# Side-chain edits at a nanobody interface with ribosomal protein uS8

A tyrosine on a strand, with glutamates nearby and a helix alongside, marks the site studied here on small ribosomal subunit protein uS8 from Saccharolobus islandicus. Nothing has been tested at the bench: the structures and all effects on binding are model predictions.

Target sequence: MVFVNPLANALTSIYNNEMRRNKQAIIMPASKLVINVLRVMQKEGYVGEFEYIDDGRWGKITVQLLGRVNKCGPITPRYPLSYRQMIALPDYIRRYLPSKEIGIIIVSTSKGVMSHKEAARMRLGGVALGYVY

Starting nanobody: QVQLVESGGALVQPGGSLRLSCAASGFTISTSVMRWYRQAPGKEREWVAGIIVKFDVKSYEDSVEGRFTISRDDARNTVYLQMNSLKPEDTAVYYCTKSKGKKGRNPANQYWGQGTQVTVSS

Backbone model:
């Protein structure tokens, strides 16, 4: 039985379609977490418009690809980060990004899913979900 | 048959607040993607806010984020747009929409209400 991880599947689909230069990725299943991660990626300019489609089953999401994702993926395990660690990422998180100045860590906080940079500005801790650059 | 009736549009001063309502009939909002659009004089309709009702996931156009809040009342089958810190640039006819499904924010992919006028003048 294949183990299903909706966020990992979604990020893998985006990455694979970007590498193939496709204009769209189709993500299944839909979930609140996946949708919130996509919203952050869109806000930061990595993906274009996306749309949830209720197909009466698992749901799916179409995502416009802009060719702006060099790499993205989940962070496993979902490490907790203090707000100070959002400012100065620990080594086991920083290694996901090519430099301090490039890319974002997508985090879950008490105020929602956001980039680690936004969490730092809001003085929020949380858990690491994924990365994109 | 899908029907959407917007209400609550008014004349308000800059910095004021207004709450728009969208009463839906002919479908249940709980399984829908509901959106607000606006059209200022001489401009094309633009997307303002949306909600994926099943997941309570809300999204906003950049110029309104932090000022506008989309919400719903499932028992009344109604969607709201709370508009705070209104600016003259927010003057427009506001439309409530229900997604037809597959084409996202594309205007052809929406069932449209009649609109309600919001005017913000100093």

Residues are numbered sequentially along each chain, not by an antibody scheme. In the starting design, which is the first running best, Ile52 and Phe55 of CDR2 rest against the target's Tyr52 and Ile35. Binder Arg35 forms a salt bridge with target Glu51, to which binder Ser99 also hydrogen-bonds.

## 1. Arg105Tyr

Modelling Arg105Tyr against the target places it below the running best. The CDR3 arginine lies against target Glu49 and forms a salt bridge with it, whereas the tyrosine variant cannot be placed reliably. A rigid, neutral ring may suit this acidic spot less than a flexible cation does.

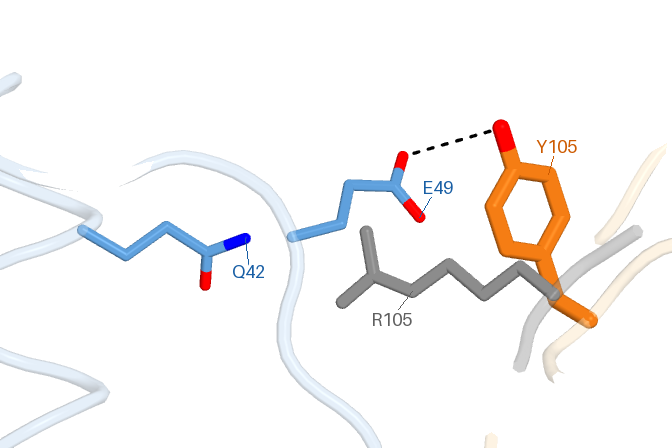
Arg105Tyr is shown with the old side chain in gray, the new in orange, and target Gln42 and Glu49 in blue. Only one of the repeated predictions is pictured each time, with dashes for its possible hydrogen bonds; the text follows the consensus of the predictions, so the two can differ.

## 2. Thr31Lys + Arg35Leu

When Thr31Lys + Arg35Leu enters the binder, predicted affinity falls. In CDR1, Thr31 grazes target Asp54 and Arg35 pairs with target Glu51; the variant has no dependable pose. Leucine cannot form that salt bridge, a plausible cause, although neither edit is tested alone.

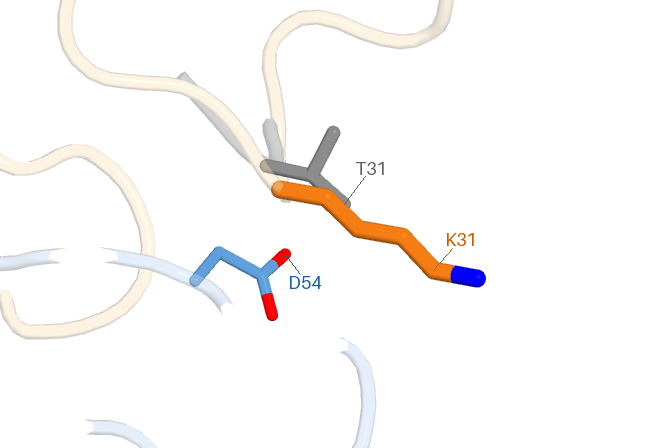
Thr31Lys appears beside target Asp54.

## 3. Lys54Arg + Lys102Leu

The binder bearing Lys54Arg + Lys102Leu is predicted to engage the target about as tightly as the running best does. In CDR2, Arg54 turns a faint contact with target Tyr52 into a hydrogen bond, while in CDR3, Leu102 rests on target Ile53 as the lysine does. Binder Arg105 loses its salt bridge, so gain and loss may cancel.

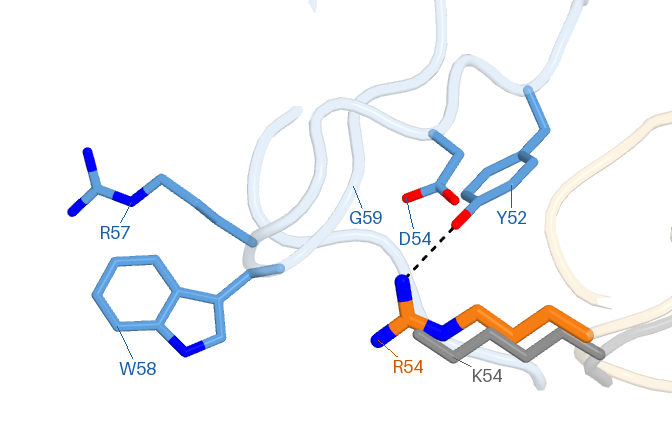
Lys54Arg is drawn with target Tyr52, Asp54, Arg57, Trp58 and Gly59.

## 4. Arg105Lys

The Arg105Lys variant brings no clear gain or loss in computed binding. Lysine only brushes target Glu49, giving up arginine's packing and salt bridge. The bridge itself thus seems dispensable, though the contrast with tyrosine suggests that positive charge or flexibility helps.

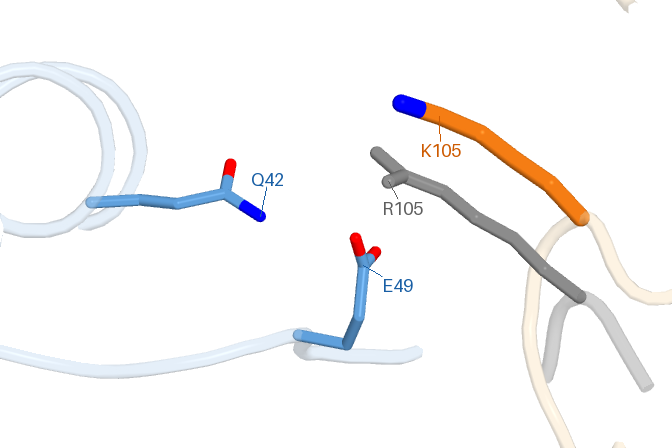
Arg105Lys appears with target Gln42 and Glu49.

## 5. Phe55Met + Arg105Asn

All told, the Phe55Met + Arg105Asn variant is predicted to bind more weakly. Binder Phe55 spans target Ala30, Ser31, Lys32, Ile35 and Tyr52, and binder Arg105 meets target Glu49, but no reliable arrangement emerges after the edits. Losing the ring, the charge or both could be responsible.

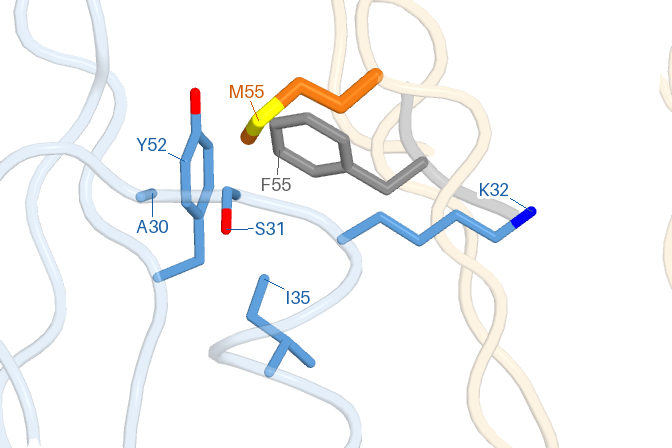
Phe55Met is shown among target Ala30, Ser31, Lys32, Ile35 and Tyr52.

## 6. Lys103Phe

Modelling Lys103Phe against the target places it above the running best, and the edit is carried forward. The CDR3 lysine has no stable partner on the target, and phenylalanine merely skims target Glu51. So light a contact does not explain the gain.

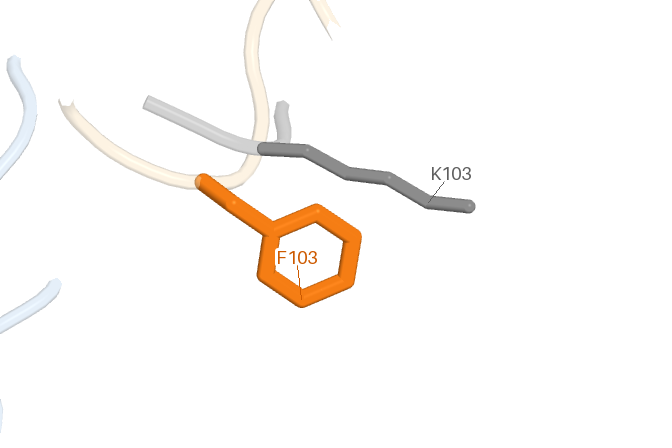
Lys103Phe is shown with no target residue near enough to draw.

## 7. Lys54Phe + Phe55Trp

With Lys54Phe + Phe55Trp in the binder, predicted affinity roughly holds, and the running best is unchanged. Binder position 54 still only grazes target Tyr52. Trp55 keeps the old ring's contacts except target Ala30, suggesting that this patch accepts a larger aromatic group.

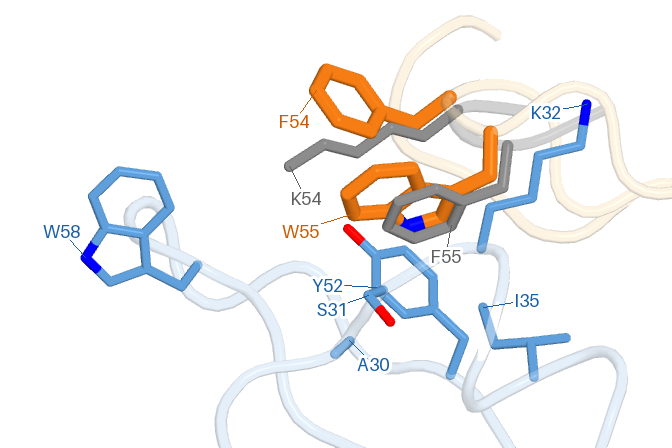
Lys54Phe + Phe55Trp appears with target residues including Lys32, Ile35, Tyr52 and Trp58.

## 8. Phe103Met

The binder bearing Phe103Met is expected to engage the target about as tightly as the running best does. Methionine trades a glancing contact with target Glu51 for packing against target Glu49 and Gln64. Either large nonpolar side chain seems to serve, and phenylalanine stays.

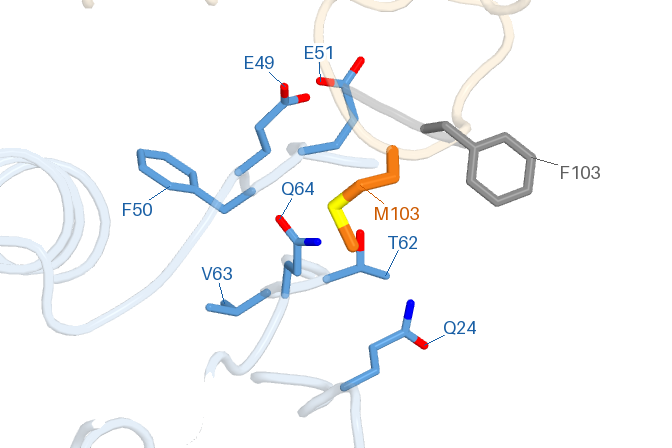
Phe103Met is drawn with target residues including Glu49, Glu51 and Gln64.

## 9. Gly101Leu + Phe103Arg

The Gly101Leu + Phe103Arg variant is dropped, with far weaker predicted binding. The original CDR3 residues lightly touch target Ile53 and Glu51, respectively, and the candidate finds no trustworthy pose. Glycine permits backbone angles that other residues resist, so the loop may be distorted, though the arginine could also contribute.

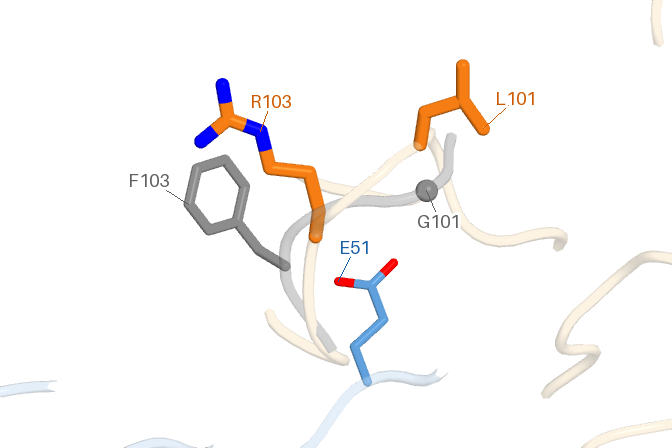
Gly101Leu + Phe103Arg is shown with target Glu51.

## 10. Val57Glu + Ser59Glu

All told, the Val57Glu + Ser59Glu variant is predicted to bind more strongly, and it becomes the running best. In CDR2, Glu57 keeps valine's packing against target Lys32 and Ile35, adding salt bridges to target Lys32 and Arg39 and a hydrogen bond to target Asn36. Binder position 59, previously unengaged, now leans on that same arginine. Acidic groups plausibly complement this basic helix face, although the two contributions cannot be separated.

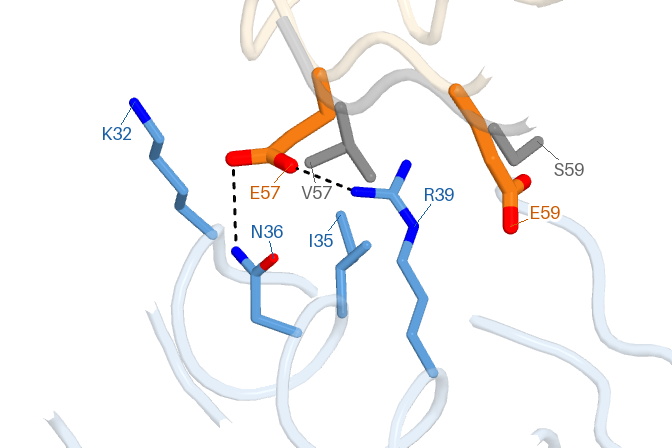
Val57Glu + Ser59Glu appears with target Lys32, Ile35, Asn36 and Arg39.

## 11. Gly101Lys

Modelling Gly101Lys against the target places it far below the running best. Glycine grazes target Glu51 and Ile53, and lysine only the latter. Elsewhere, binder Glu59 loses its packing with target Arg39, and binder Phe103 with target Gln24. These wider losses suggest that a side chain here shifts the loop or the whole binder.

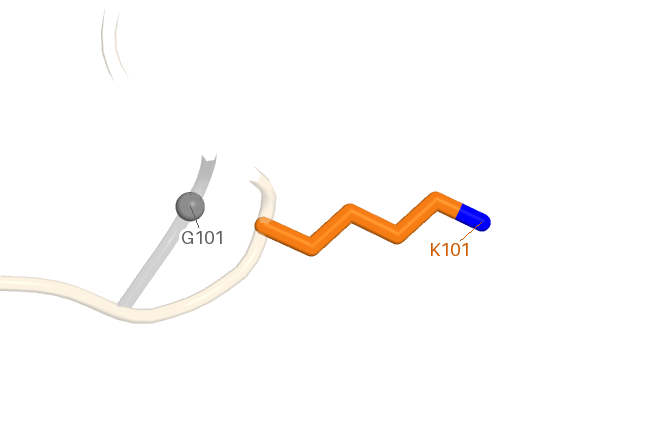
Gly101Lys is shown with the old binder laid onto the new pose and no target residue near enough to draw.

## 12. Thr31Ser + Phe55Gln

When Thr31Ser + Phe55Gln enters the binder, predicted affinity falls steeply. In the running best, Thr31 presses on target Asp54, and Phe55 on target Ala30, Ser31, Ile35 and Tyr52; the candidate's placement is uncertain. A polar amide probably covers this patch poorly, but the loss of threonine's methyl group may also matter.

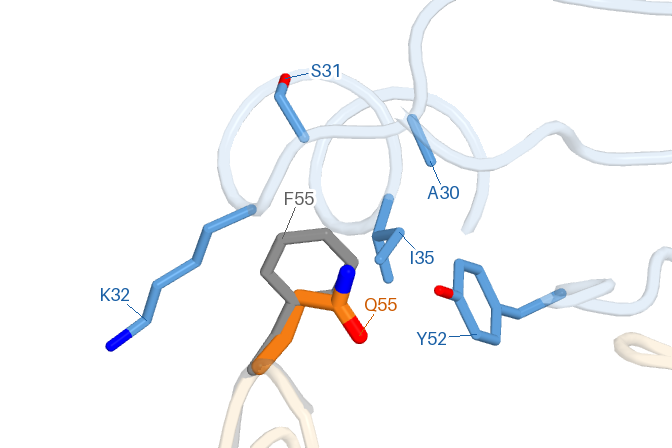
Phe55Gln is laid onto the earlier design's pose, among target Ala30, Ser31, Lys32, Ile35 and Tyr52.

## 13. Gly101Val + Phe103Gln

The binder bearing Gly101Val + Phe103Gln is predicted to engage the target far less tightly than the running best does. Binder Gly101 makes only faint contacts, but Phe103 by now lies against target Gln24, Glu49, Val63 and Gln64. The candidate yields no reliable complex. Branched valine may strain the loop, and glutamine may fail to replace the ring's packing.

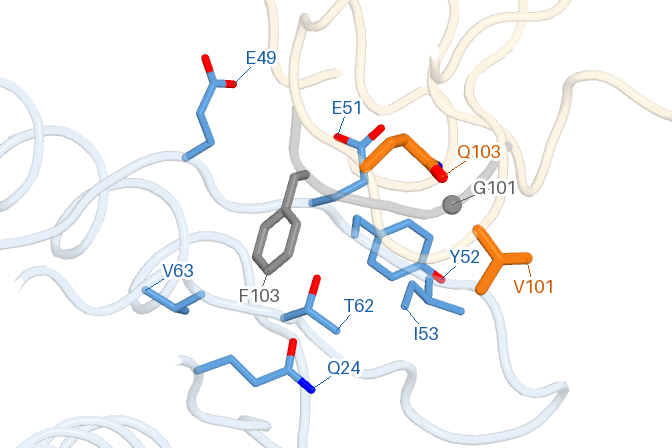
Gly101Val + Phe103Gln is laid onto the earlier design's pose, with target residues including Gln24, Glu49, Glu51, Ile53 and Val63.

## 14. Lys102Leu

The Lys102Leu variant neither gains nor loses appreciably in predicted binding, and it is not retained. Lysine skims target Glu51, and leucine skims target Glu51 and Thr62. This CDR3 side chain appears to contribute little.

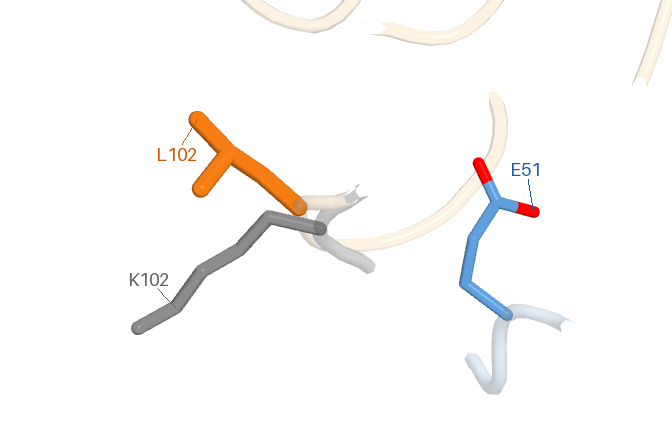
Lys102Leu appears beside target Glu51.

## 15. Lys54Arg + Glu57Trp

Overall, the Lys54Arg + Glu57Trp variant is computed to bind more strongly, and both edits carry forward. Where lysine makes only faint contacts, binder Arg54 lies against target Tyr52 and Trp58 and hydrogen-bonds to that tyrosine and to the backbone of target Arg57. Binder Trp57 gives up the salt bridges but covers target Lys32, Ile35 and now Arg39, still hydrogen-bonding to target Asn36.

These gains apparently outweigh two further changes at target Arg39: binder Glu59 stops packing there, and binder Arg105 brings a like charge close.

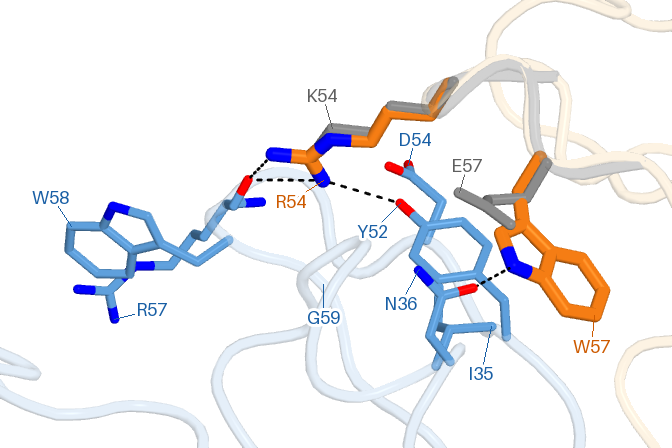
Lys54Arg + Glu57Trp is drawn with target residues including Ile35, Asn36, Tyr52, Arg57 and Trp58.

## 16. Trp57Val

Modelling Trp57Val against the target places it below the running best. Valine still touches target Lys32 and Ile35 but loses the packing with Arg39 and the hydrogen bond to Asn36. Binder Phe55 and Glu59 regain contacts, and Arg105 escapes its like-charge neighbour, yet this does not compensate. Tryptophan's reach along the helix therefore seems valuable in itself.

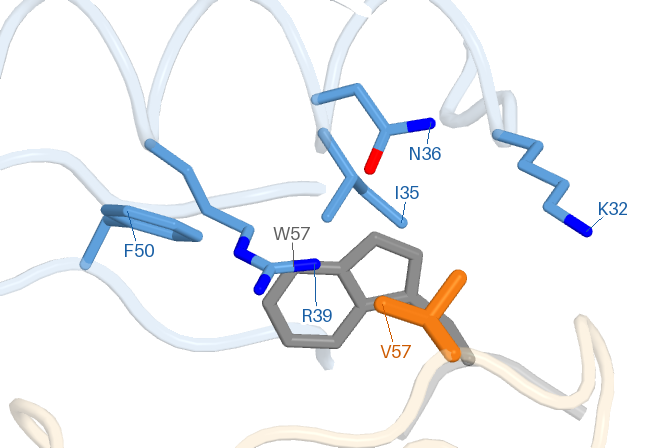
Trp57Val appears with target Lys32, Ile35, Asn36, Arg39 and Phe50.

## 17. Gln110Leu

With Gln110Leu in the binder, predicted affinity rises, and the edit is kept. Neither side chain at this CDR3 position contacts the target steadily, so the effect is presumably indirect. Binder Trp57 and Phe103 both reach target Phe50, while binder Arg105 leaves target Arg39 and gains a backbone hydrogen bond with target Glu49. Packing is lost between binder Arg54 and target Tyr52, and between binder Phe103 and target Gln24.

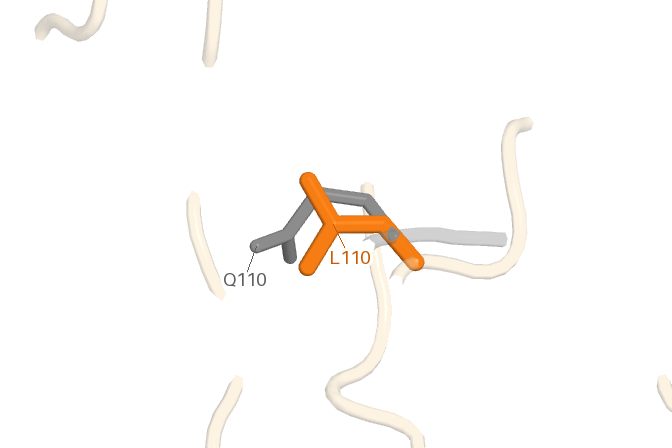
Gln110Leu is shown with no target residue within drawing range.

## 18. Asp56Glu + Phe103Tyr

The binder bearing Asp56Glu + Phe103Tyr is predicted to engage the target less tightly than the running best does. Either acid at CDR2 position 56 only brushes target Lys32. Binder Tyr103 keeps most of phenylalanine's packing and hydrogen-bonds to the backbone of target Gln64, but loses target Glu51, while binder Trp57 loses target Phe50. The new bond may not repay the lost packing, though neither edit is isolated.

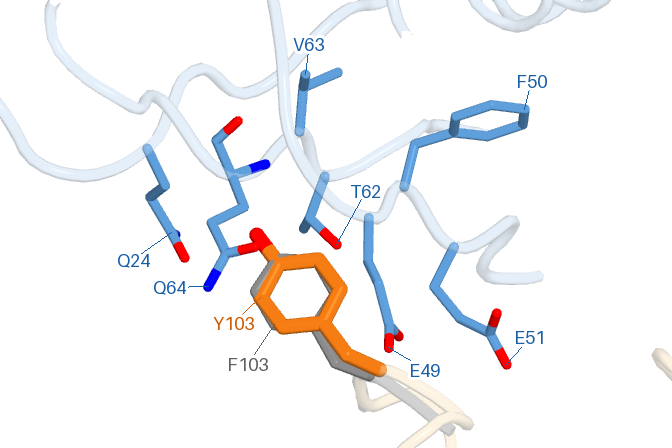
Phe103Tyr appears with target residues including Glu49, Phe50, Glu51 and Gln64.

## What the target favors

The best design overall carries Lys54Arg + Val57Trp + Ser59Glu + Lys103Phe + Gln110Leu. It is predicted to bind far better than the start, with a confidently modelled interface.

Final nanobody: QVQLVESGGALVQPGGSLRLSCAASGFTISTSVMRWYRQAPGKEREWVAGIIVRFDWKEYEDSVEGRFTISRDDARNTVYLQMNSLKPEDTAVYYCTKSKGKFGRNPANLYWGQGTQVTVSS

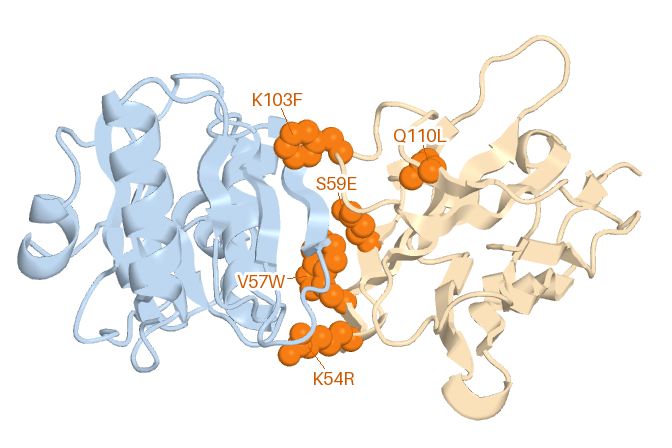
The final complex shows the target in pale blue, the binder in pale orange, and side chains that differ from the start as orange spheres.

The predictions favor large, mostly nonpolar side chains at three binder positions. Position 55 suits an aromatic ring over target Ile35 and Tyr52. Position 57 suits tryptophan, which covers the helix and hydrogen-bonds to target Asn36. Position 103 suits phenylalanine against the target's strands, with methionine comparable in an earlier background.

Polar contacts surround this packing. Binder Arg54 hydrogen-bonds to target Tyr52 and the neighbouring loop, binder Arg35 and Ser99 hold target Glu51, and arginine or lysine serves at binder position 105, near target Glu49. Leucine at binder position 110 appears to help without direct contact.

The predictions argue against replacing binder Gly101, since every candidate that does so fares far worse, and against tyrosine at 105. Less certainly, because the edits come in pairs, they discourage removing binder Arg35, losing the ring at 55, or adding polarity at 103.